The target was a bacterial VRR-NUC domain-containing protein, with the sequence: MNEHSFVKSVHRVLPSSVYRWKIHDTYTGGVPDALYCGPKGLLFVEYKWVTLPKRSTTLVKFGISKLQLEWLDRFEMYGQHVMVAIGHSLGVLILVKGQWHSSFSSAKVIELSVSRKEFIDGIVSHTQG

The starting design was a minibinder with the sequence: SARREELVPLFHPAVGAYTHVMDHARDNRAVRRQVGKALVKFFRPFSPDERADVFAEEGRKSGDPEFERRARELLAMLKRRMRREDAGLDDDD

All structures and binding effects described here, however believable, were computed and not measured.

The first candidate changed A to F at position 30 and V to A at position 31, both in the binder's second helix. It was a far poorer predicted binder than the starting design. A30 had rested against target P39, and V31 against target Y19 and G38. The variant could not be placed reliably on the target. A ring may have crowded the first site, or alanine may have left a gap at the second. The starting design remained the incumbent, the best design so far.

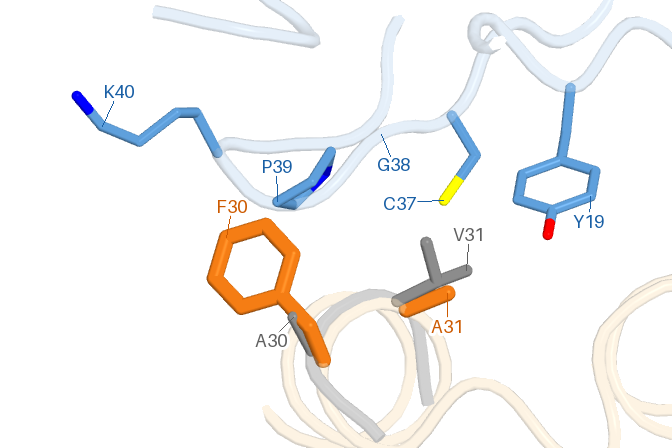
A to F at position 30 and V to A at position 31, laid onto the earlier pose near target Y19, G38 and P39, with old side chains gray, new ones orange and target residues blue. The close-ups each come from a single predicted structure, whose polar contacts are dashed; only those that persist from model to model count as bonds in the text.

Changing H to L at position 24, in the first helix, and F to L at loop position 46 was expected to hurt. H24 had only grazed target Y19, whereas F46 had packed against target Y78. No dependable binding mode emerged. The loss of an aromatic partner for Y78 was a reasonable suspect, though neither change was tested alone.

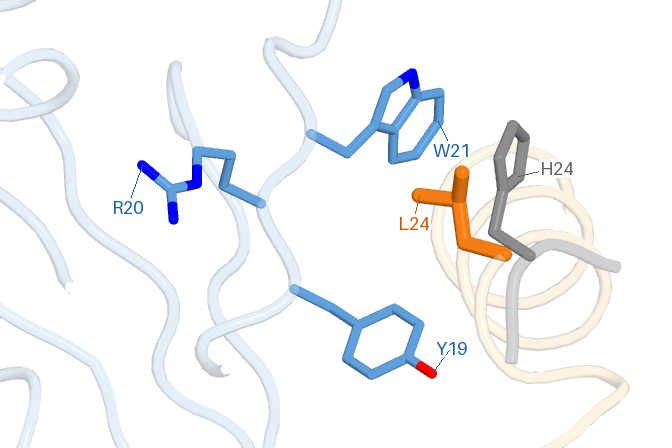
H to L at position 24, with target Y19, R20 and W21.

The next candidate changed P to K at position 13 and H to K at position 20, and was a much poorer predicted binder. In the first helix, P13 had lain against target V31 and W71, while H20 had both packed on and hydrogen-bonded to target W21. The variant's position on the target was uncertain. Charged, flexible lysines were probably poor substitutes for compact rings beside these largely nonpolar side chains.

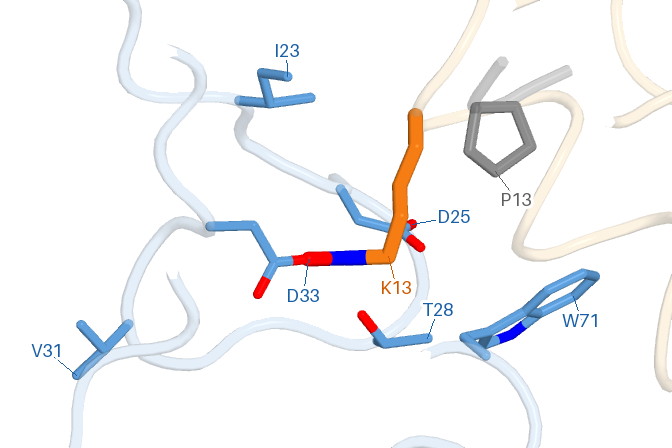
P to K at position 13, with target D25, T28, V31 and W71.

Two changes in the first helix, P to A at position 9 and P to S at position 13, were expected to hurt severely. P9 had merely brushed target T28 and W71, but P13 had made real contact with target V31 and W71. Again no trustworthy complex was obtained. A small polar serine may have covered that nonpolar patch poorly, and replacing two prolines could also have altered the helix's shape.

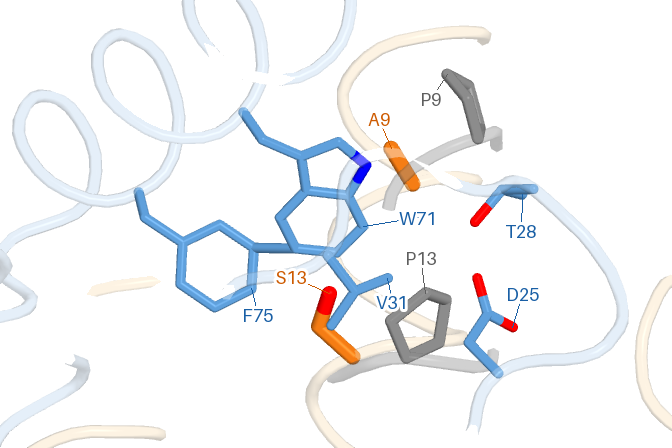
P to A at position 9 and P to S at position 13, laid onto the earlier pose near target T28, V31 and W71.

With A to G at position 30 and Q to F at position 34, the design became a far poorer predicted binder. Binder A30 had touched target P39, and Q34 had hydrogen-bonded to that proline's backbone while lying along target P39 through L42. The variant found no convincing placement. Phenylalanine cannot make that hydrogen bond, and glycine tends to loosen a helix, so either could have contributed.

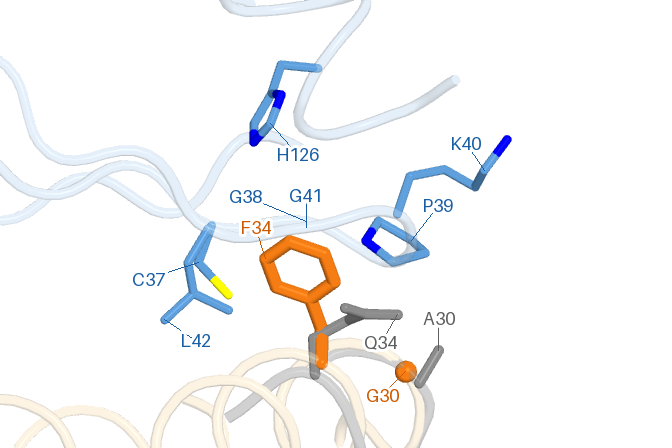
A to G at position 30 and Q to F at position 34, laid onto the earlier pose beside target P39, K40, G41 and L42.

Changing L to K at position 10 and A to S at position 17 left predicted binding about the same. L10 had packed on target R74, F75 and Y78, whereas the lysine held no lasting contact. A17 had touched target F44, but S17 hydrogen-bonded to target W71 and packed on F75. The binder shifted, gaining a hydrogen bond from its H24 to target Y19 and losing the one from its E6 to target Y78, among other exchanges. Gains and losses apparently canceled, and the incumbent stayed.

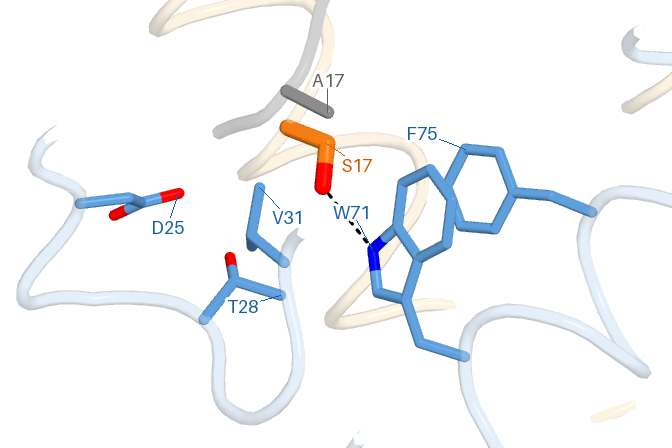
A to S at position 17, with the old binder laid onto the new pose near target V31, W71 and F75.

A candidate with E to V at position 6 and P to Q at position 9 was a much poorer predicted binder. Near the start of the first helix, E6 had formed a salt bridge with target R74 and a hydrogen bond to target Y78, neither of which valine can supply. P9 had contributed little direct contact. The variant had no reliable pose, plausibly because that polar anchor was gone, although the glutamine may have shared the blame.

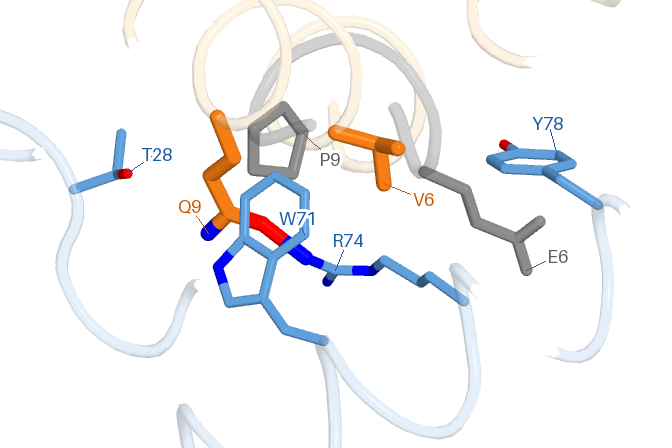
E to V at position 6 and P to Q at position 9, with target W71, R74 and Y78.

Changing A to L at position 17 and A to S at position 38 was expected to help greatly. Where A17 had reached only target F44, leucine packed against target I23, V31, F44 and F75. In the second helix, A38 had bonded to target Q80 through its backbone, and S38 hydrogen-bonded to Q80 with a hydroxyl now available. The binder shifted, and its H20 gained hydrogen bonds to target D25 and the backbone of target H24, while its E6 lost the bond to target Y78. Fuller nonpolar packing and a suitable polar partner for Q80 may both have mattered. This candidate became the incumbent.

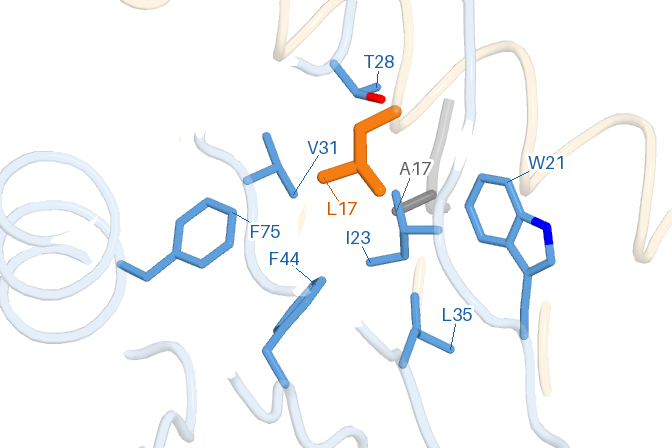
A to L at position 17, with target I23, V31, F44 and F75.

The following candidate changed K to Y at position 41 and F to Y at position 67, and was a far poorer predicted binder. K41, in the second helix, had skimmed target Y78, G79 and Q80, while F67, in the fourth, had packed on target Y27. The complex could no longer be modeled with confidence. Added bulk at 41 or an awkwardly buried hydroxyl at 67 was conceivable, but the old contacts did not explain so large a loss.

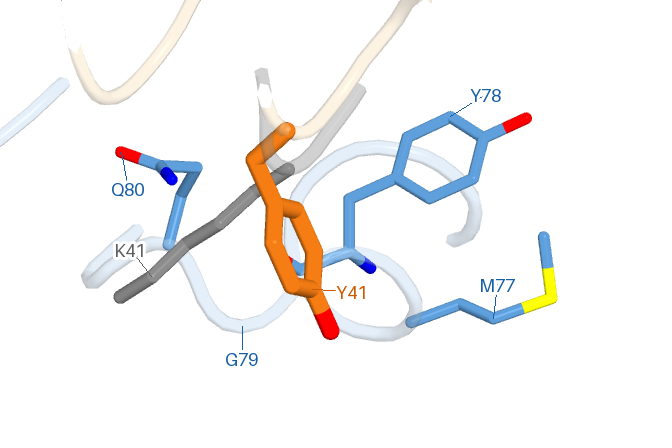
K to Y at position 41, with target Y78, G79 and Q80.

Changing L to V at position 10 and G to R at position 16 was expected to hurt. Valine kept the leucine's contacts with target W71 and R74 and added E70. Arginine, replacing a glycine that had hardly met the target, formed a salt bridge with target D25 and packed on Y27. However, binder H20 lost its hydrogen bonds to target H24 and D25, and binder P13 traded target W71 for V31. The new salt bridge apparently did not repay the disturbance around it.

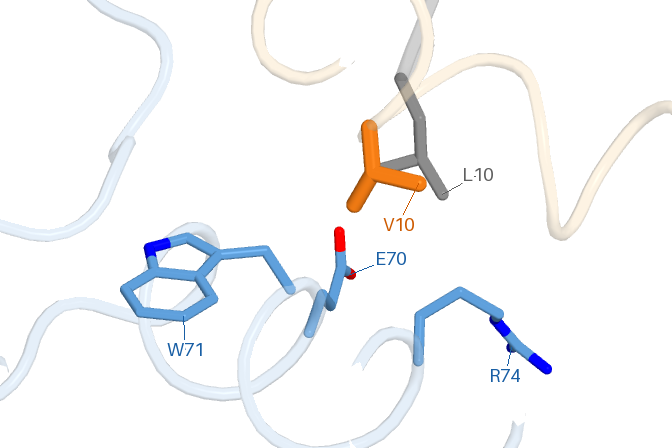
L to V at position 10, with target E70, W71 and R74.

With L to F at position 10 and E to R at position 66, predicted binding was essentially unchanged. The phenylalanine packed on target W71 and R74, as leucine had, and also on E70. In the fourth helix, E66 had scarcely touched target Y27, and arginine found no stable partner. Binder L17 gained target W21 and binder A30 gained target P39, but binder H20 let go of target H24 and D25. The exchange seemed even, and neither change was kept.

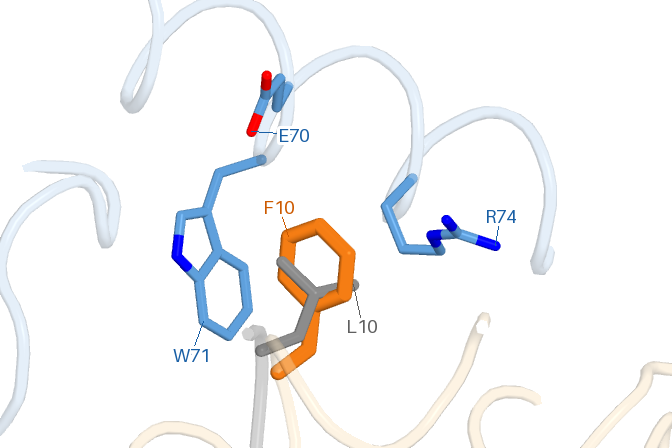
L to F at position 10, with target E70, W71 and R74.

A candidate changing L to D at position 17 and Y to R at position 18 was a far poorer predicted binder. L17 had sat among target I23, V31, F44 and F75, while Y18 had been only lightly in touch with target F75 and Q80. No credible pose remained. Burying a carboxylate among nonpolar groups is costly, which made the aspartate the likelier cause, especially as uncharged alanine, serine and leucine had all been accommodated there.

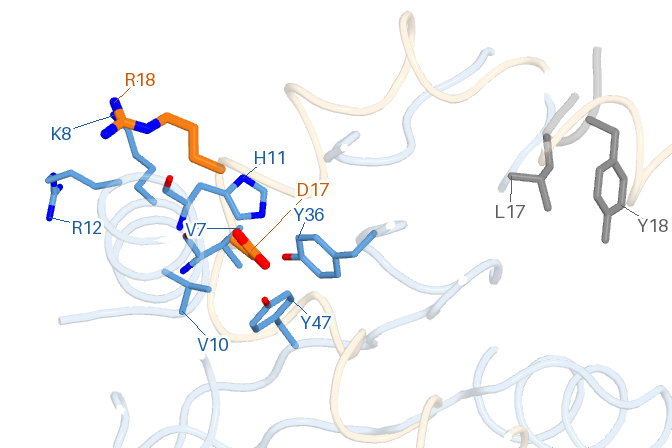
L to D at position 17 and Y to R at position 18, laid onto the earlier pose, with target V7, K8, V10, H11, R12, Y36 and Y47 drawn.

Changing P to S at position 9 and M to F at position 82 produced a much better predicted binder. P9 had grazed target E70, and serine only grazed target W71 and R74. Neither residue at position 82, in the fourth helix, made steady contact with the target. Elsewhere, binder E6 regained its hydrogen bond to target Y78, and binder L10 packed on Y78 again. Binder L17 exchanged target F44 for W21, and binder H20 lost its bonds to target H24 and D25. The benefit was probably indirect, perhaps through the binder's own shape. Proline removal alone was no sure explanation, since alanine and glutamine at 9 had appeared in poorer candidates. Both changes passed into the new incumbent.

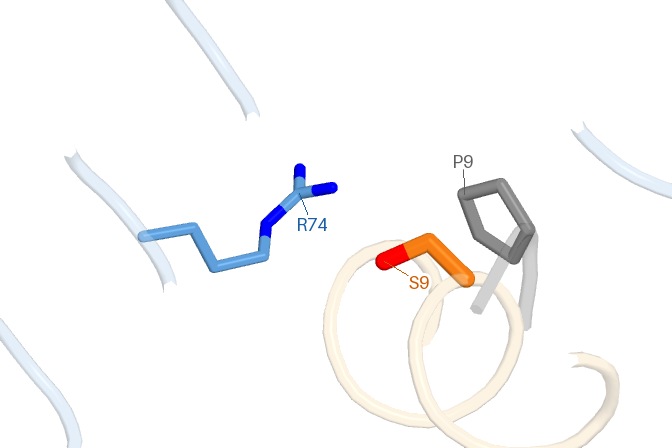
P to S at position 9, with the old binder laid onto the new pose beside target R74.

The next candidate changed L to I at position 10 and P to F at position 13, and was a better predicted binder. Isoleucine retained the leucine's contacts with target R74 and Y78 but gave up W71. P13 had packed on target T28, V31 and W71, whereas phenylalanine reached target V31, F44, W71 and F75. Binder F46 also returned to target Y78, though binder V35 left target L42. A large nonpolar ring seemed well matched to this aromatic cluster, but its effect was not separated from the isoleucine's. This design took over as the incumbent.

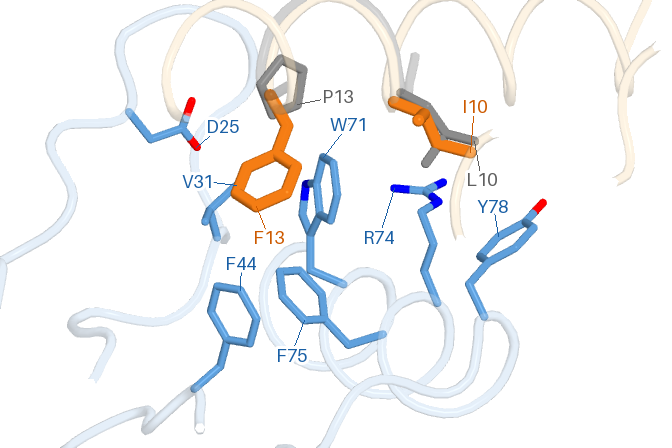
L to I at position 10 and P to F at position 13, with target V31, F44, W71, R74, F75 and Y78.

Changing E to K at position 6 and F to M at position 13 was expected to hurt. The glutamate's salt bridge to target R74 and hydrogen bond to target Y78 gave way to faint contact, with lysine now bringing a positive charge near the arginine. Methionine kept target V31, W71 and F75 but missed F44. Gains elsewhere, including a hydrogen bond from binder K41 to the backbone of target G79, apparently fell short of making up the difference.

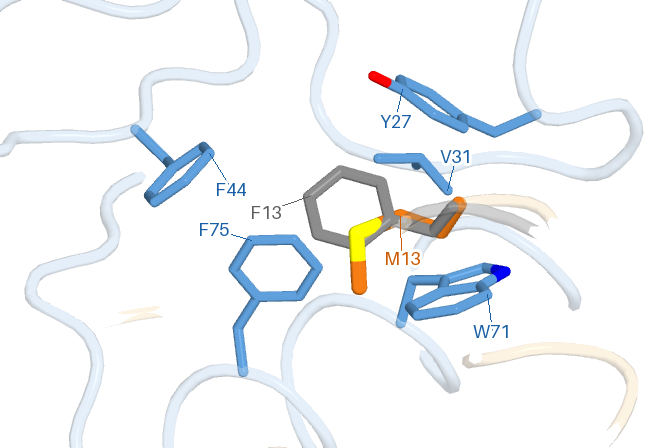
F to M at position 13, with target V31, F44, W71 and F75.

H to M at position 12, together with F to Y at position 13, made little difference to predicted binding. Methionine packed on target Y27 just as histidine had. Tyrosine kept target W71 and F75 but lost V31 and F44, perhaps because its hydroxyl disfavored the deeper nonpolar position. An aromatic ring at 13 appeared to preserve much of what mattered, and the incumbent was retained.

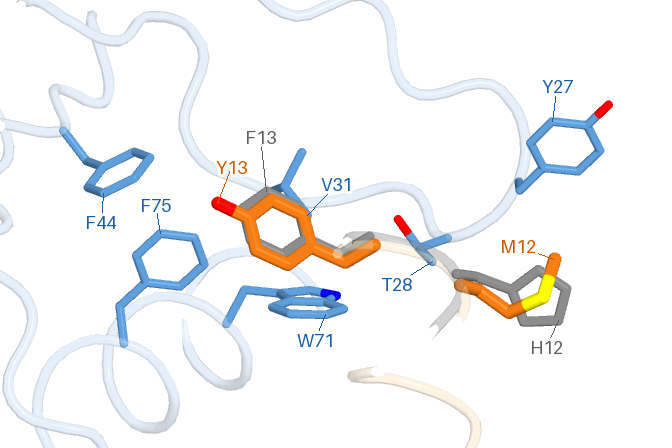
H to M at position 12 and F to Y at position 13, with target Y27, V31, F44, W71 and F75.

A candidate with H to D at position 20 and F to L at position 42 was a poorer predicted binder. H20 had packed on and hydrogen-bonded to both target Y19 and W21, while aspartate kept only the bond to Y19 and the packing on W21. In the second helix, leucine met the same target residues as F42, namely F75, Y78 and Q80, though with a smaller surface. Binder F13 moved from target W71 toward W21 and I23, and binder F46 lost target Y78. Removing either ring could have loosened the fit.

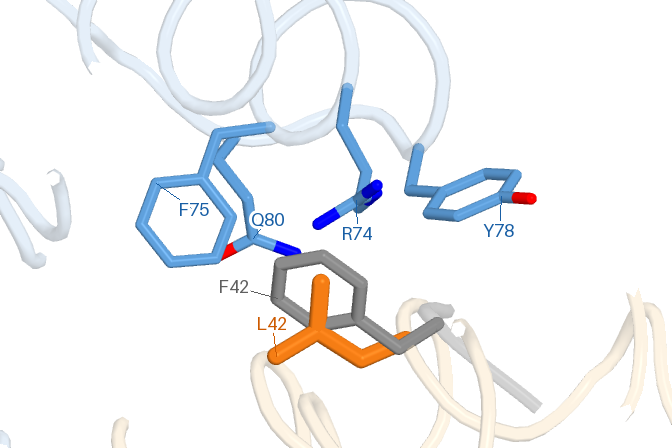
F to L at position 42, with target F75, Y78 and Q80.

Changing I to V at position 10 and H to F at position 20 was expected to hurt badly. The shorter valine still touched target Y78 but no longer R74. Phenylalanine packed on target W21 but lost Y19 and both of the histidine's hydrogen bonds, and binder F46 again left target Y78. Taken with the lysine and aspartate candidates, this suggested that position 20 benefited from a ring that could also hydrogen-bond, although each replacement had come with a second change.

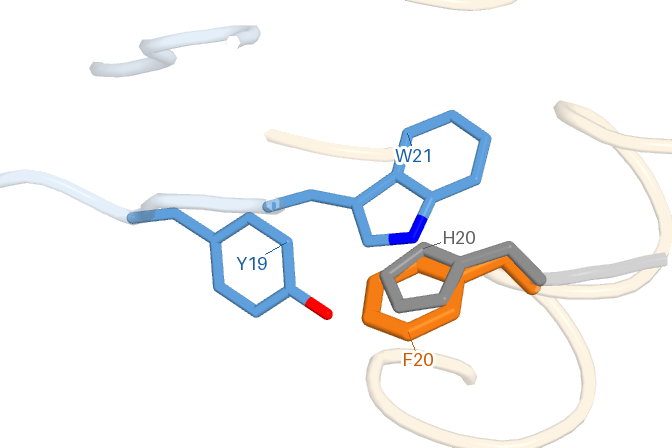
H to F at position 20, with target Y19 and W21.

With G to I at position 16 and H to F at position 24, the design was about as good a predicted binder as the incumbent. Glycine had brushed target W21, and isoleucine extended toward target D25 through T28 without packing firmly. Phenylalanine, like histidine, only skimmed target Y19. Larger nonpolar groups at these marginal sites seemed to add little, and neither was adopted.

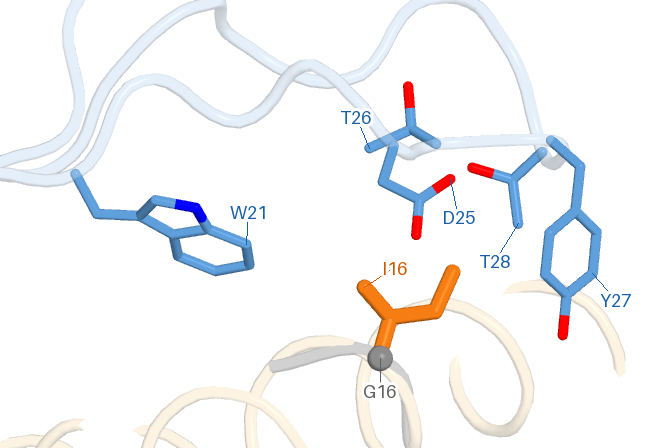
G to I at position 16, with target W21, D25, T26, Y27 and T28.

The best design overall carried P to S at position 9, L to I at position 10, P to F at position 13, A to L at position 17, A to S at position 38 and M to F at position 82. It was a far better predicted binder than the starting design, with a confidently modeled interface and the sequence: SARREELVSIFHFAVGLYTHVMDHARDNRAVRRQVGKSLVKFFRPFSPDERADVFAEEGRKSGDPEFERRARELLAMLKRRFRREDAGLDDDD

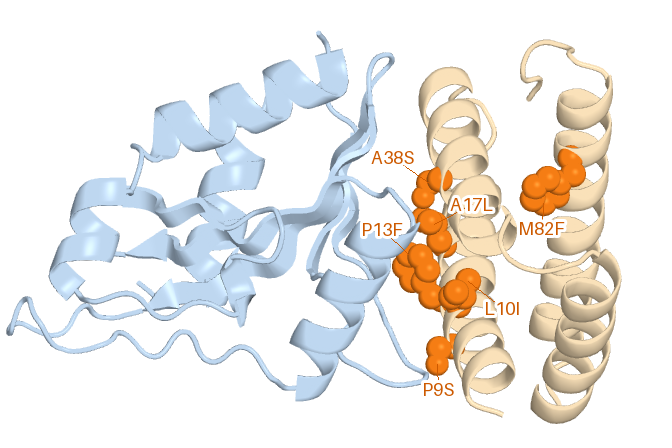
The whole final complex, with the target pale blue, the binder pale orange and the side chains that differ from the start shown as orange spheres.

The predictions favored a nonpolar center on the binder's first helix. An aromatic ring at position 13 faced target W71 and F75, with phenylalanine also reaching V31 and F44. Leucine at 17 ended up against target W21, and isoleucine at 10 against target R74 and Y78. Binder F42, P45 and F46 completed the packing around target Y78, while binder A30 and V31 fitted closely against target P39 and Y19, respectively.

Around that center, the predictions favored specific polar partners: glutamate at binder position 6 for target R74 and Y78, histidine at 20 for target Y19 and W21, glutamine at 34 for the backbone of target P39, and serine at 38 for target Q80. Serine at 9 and phenylalanine at 82 were favored as a pair despite making little or no contact.

The predictions disfavored candidates that put a charge at binder position 13 or 17, shortened position 10 to valine, introduced bulky rings at 30 or 34, or replaced the glutamate at 6 or the histidine at 20. Because changes always came in pairs, these preferences remained inferences, but together they pointed to a well-filled nonpolar patch with its surrounding hydrogen bonds and salt bridge intact.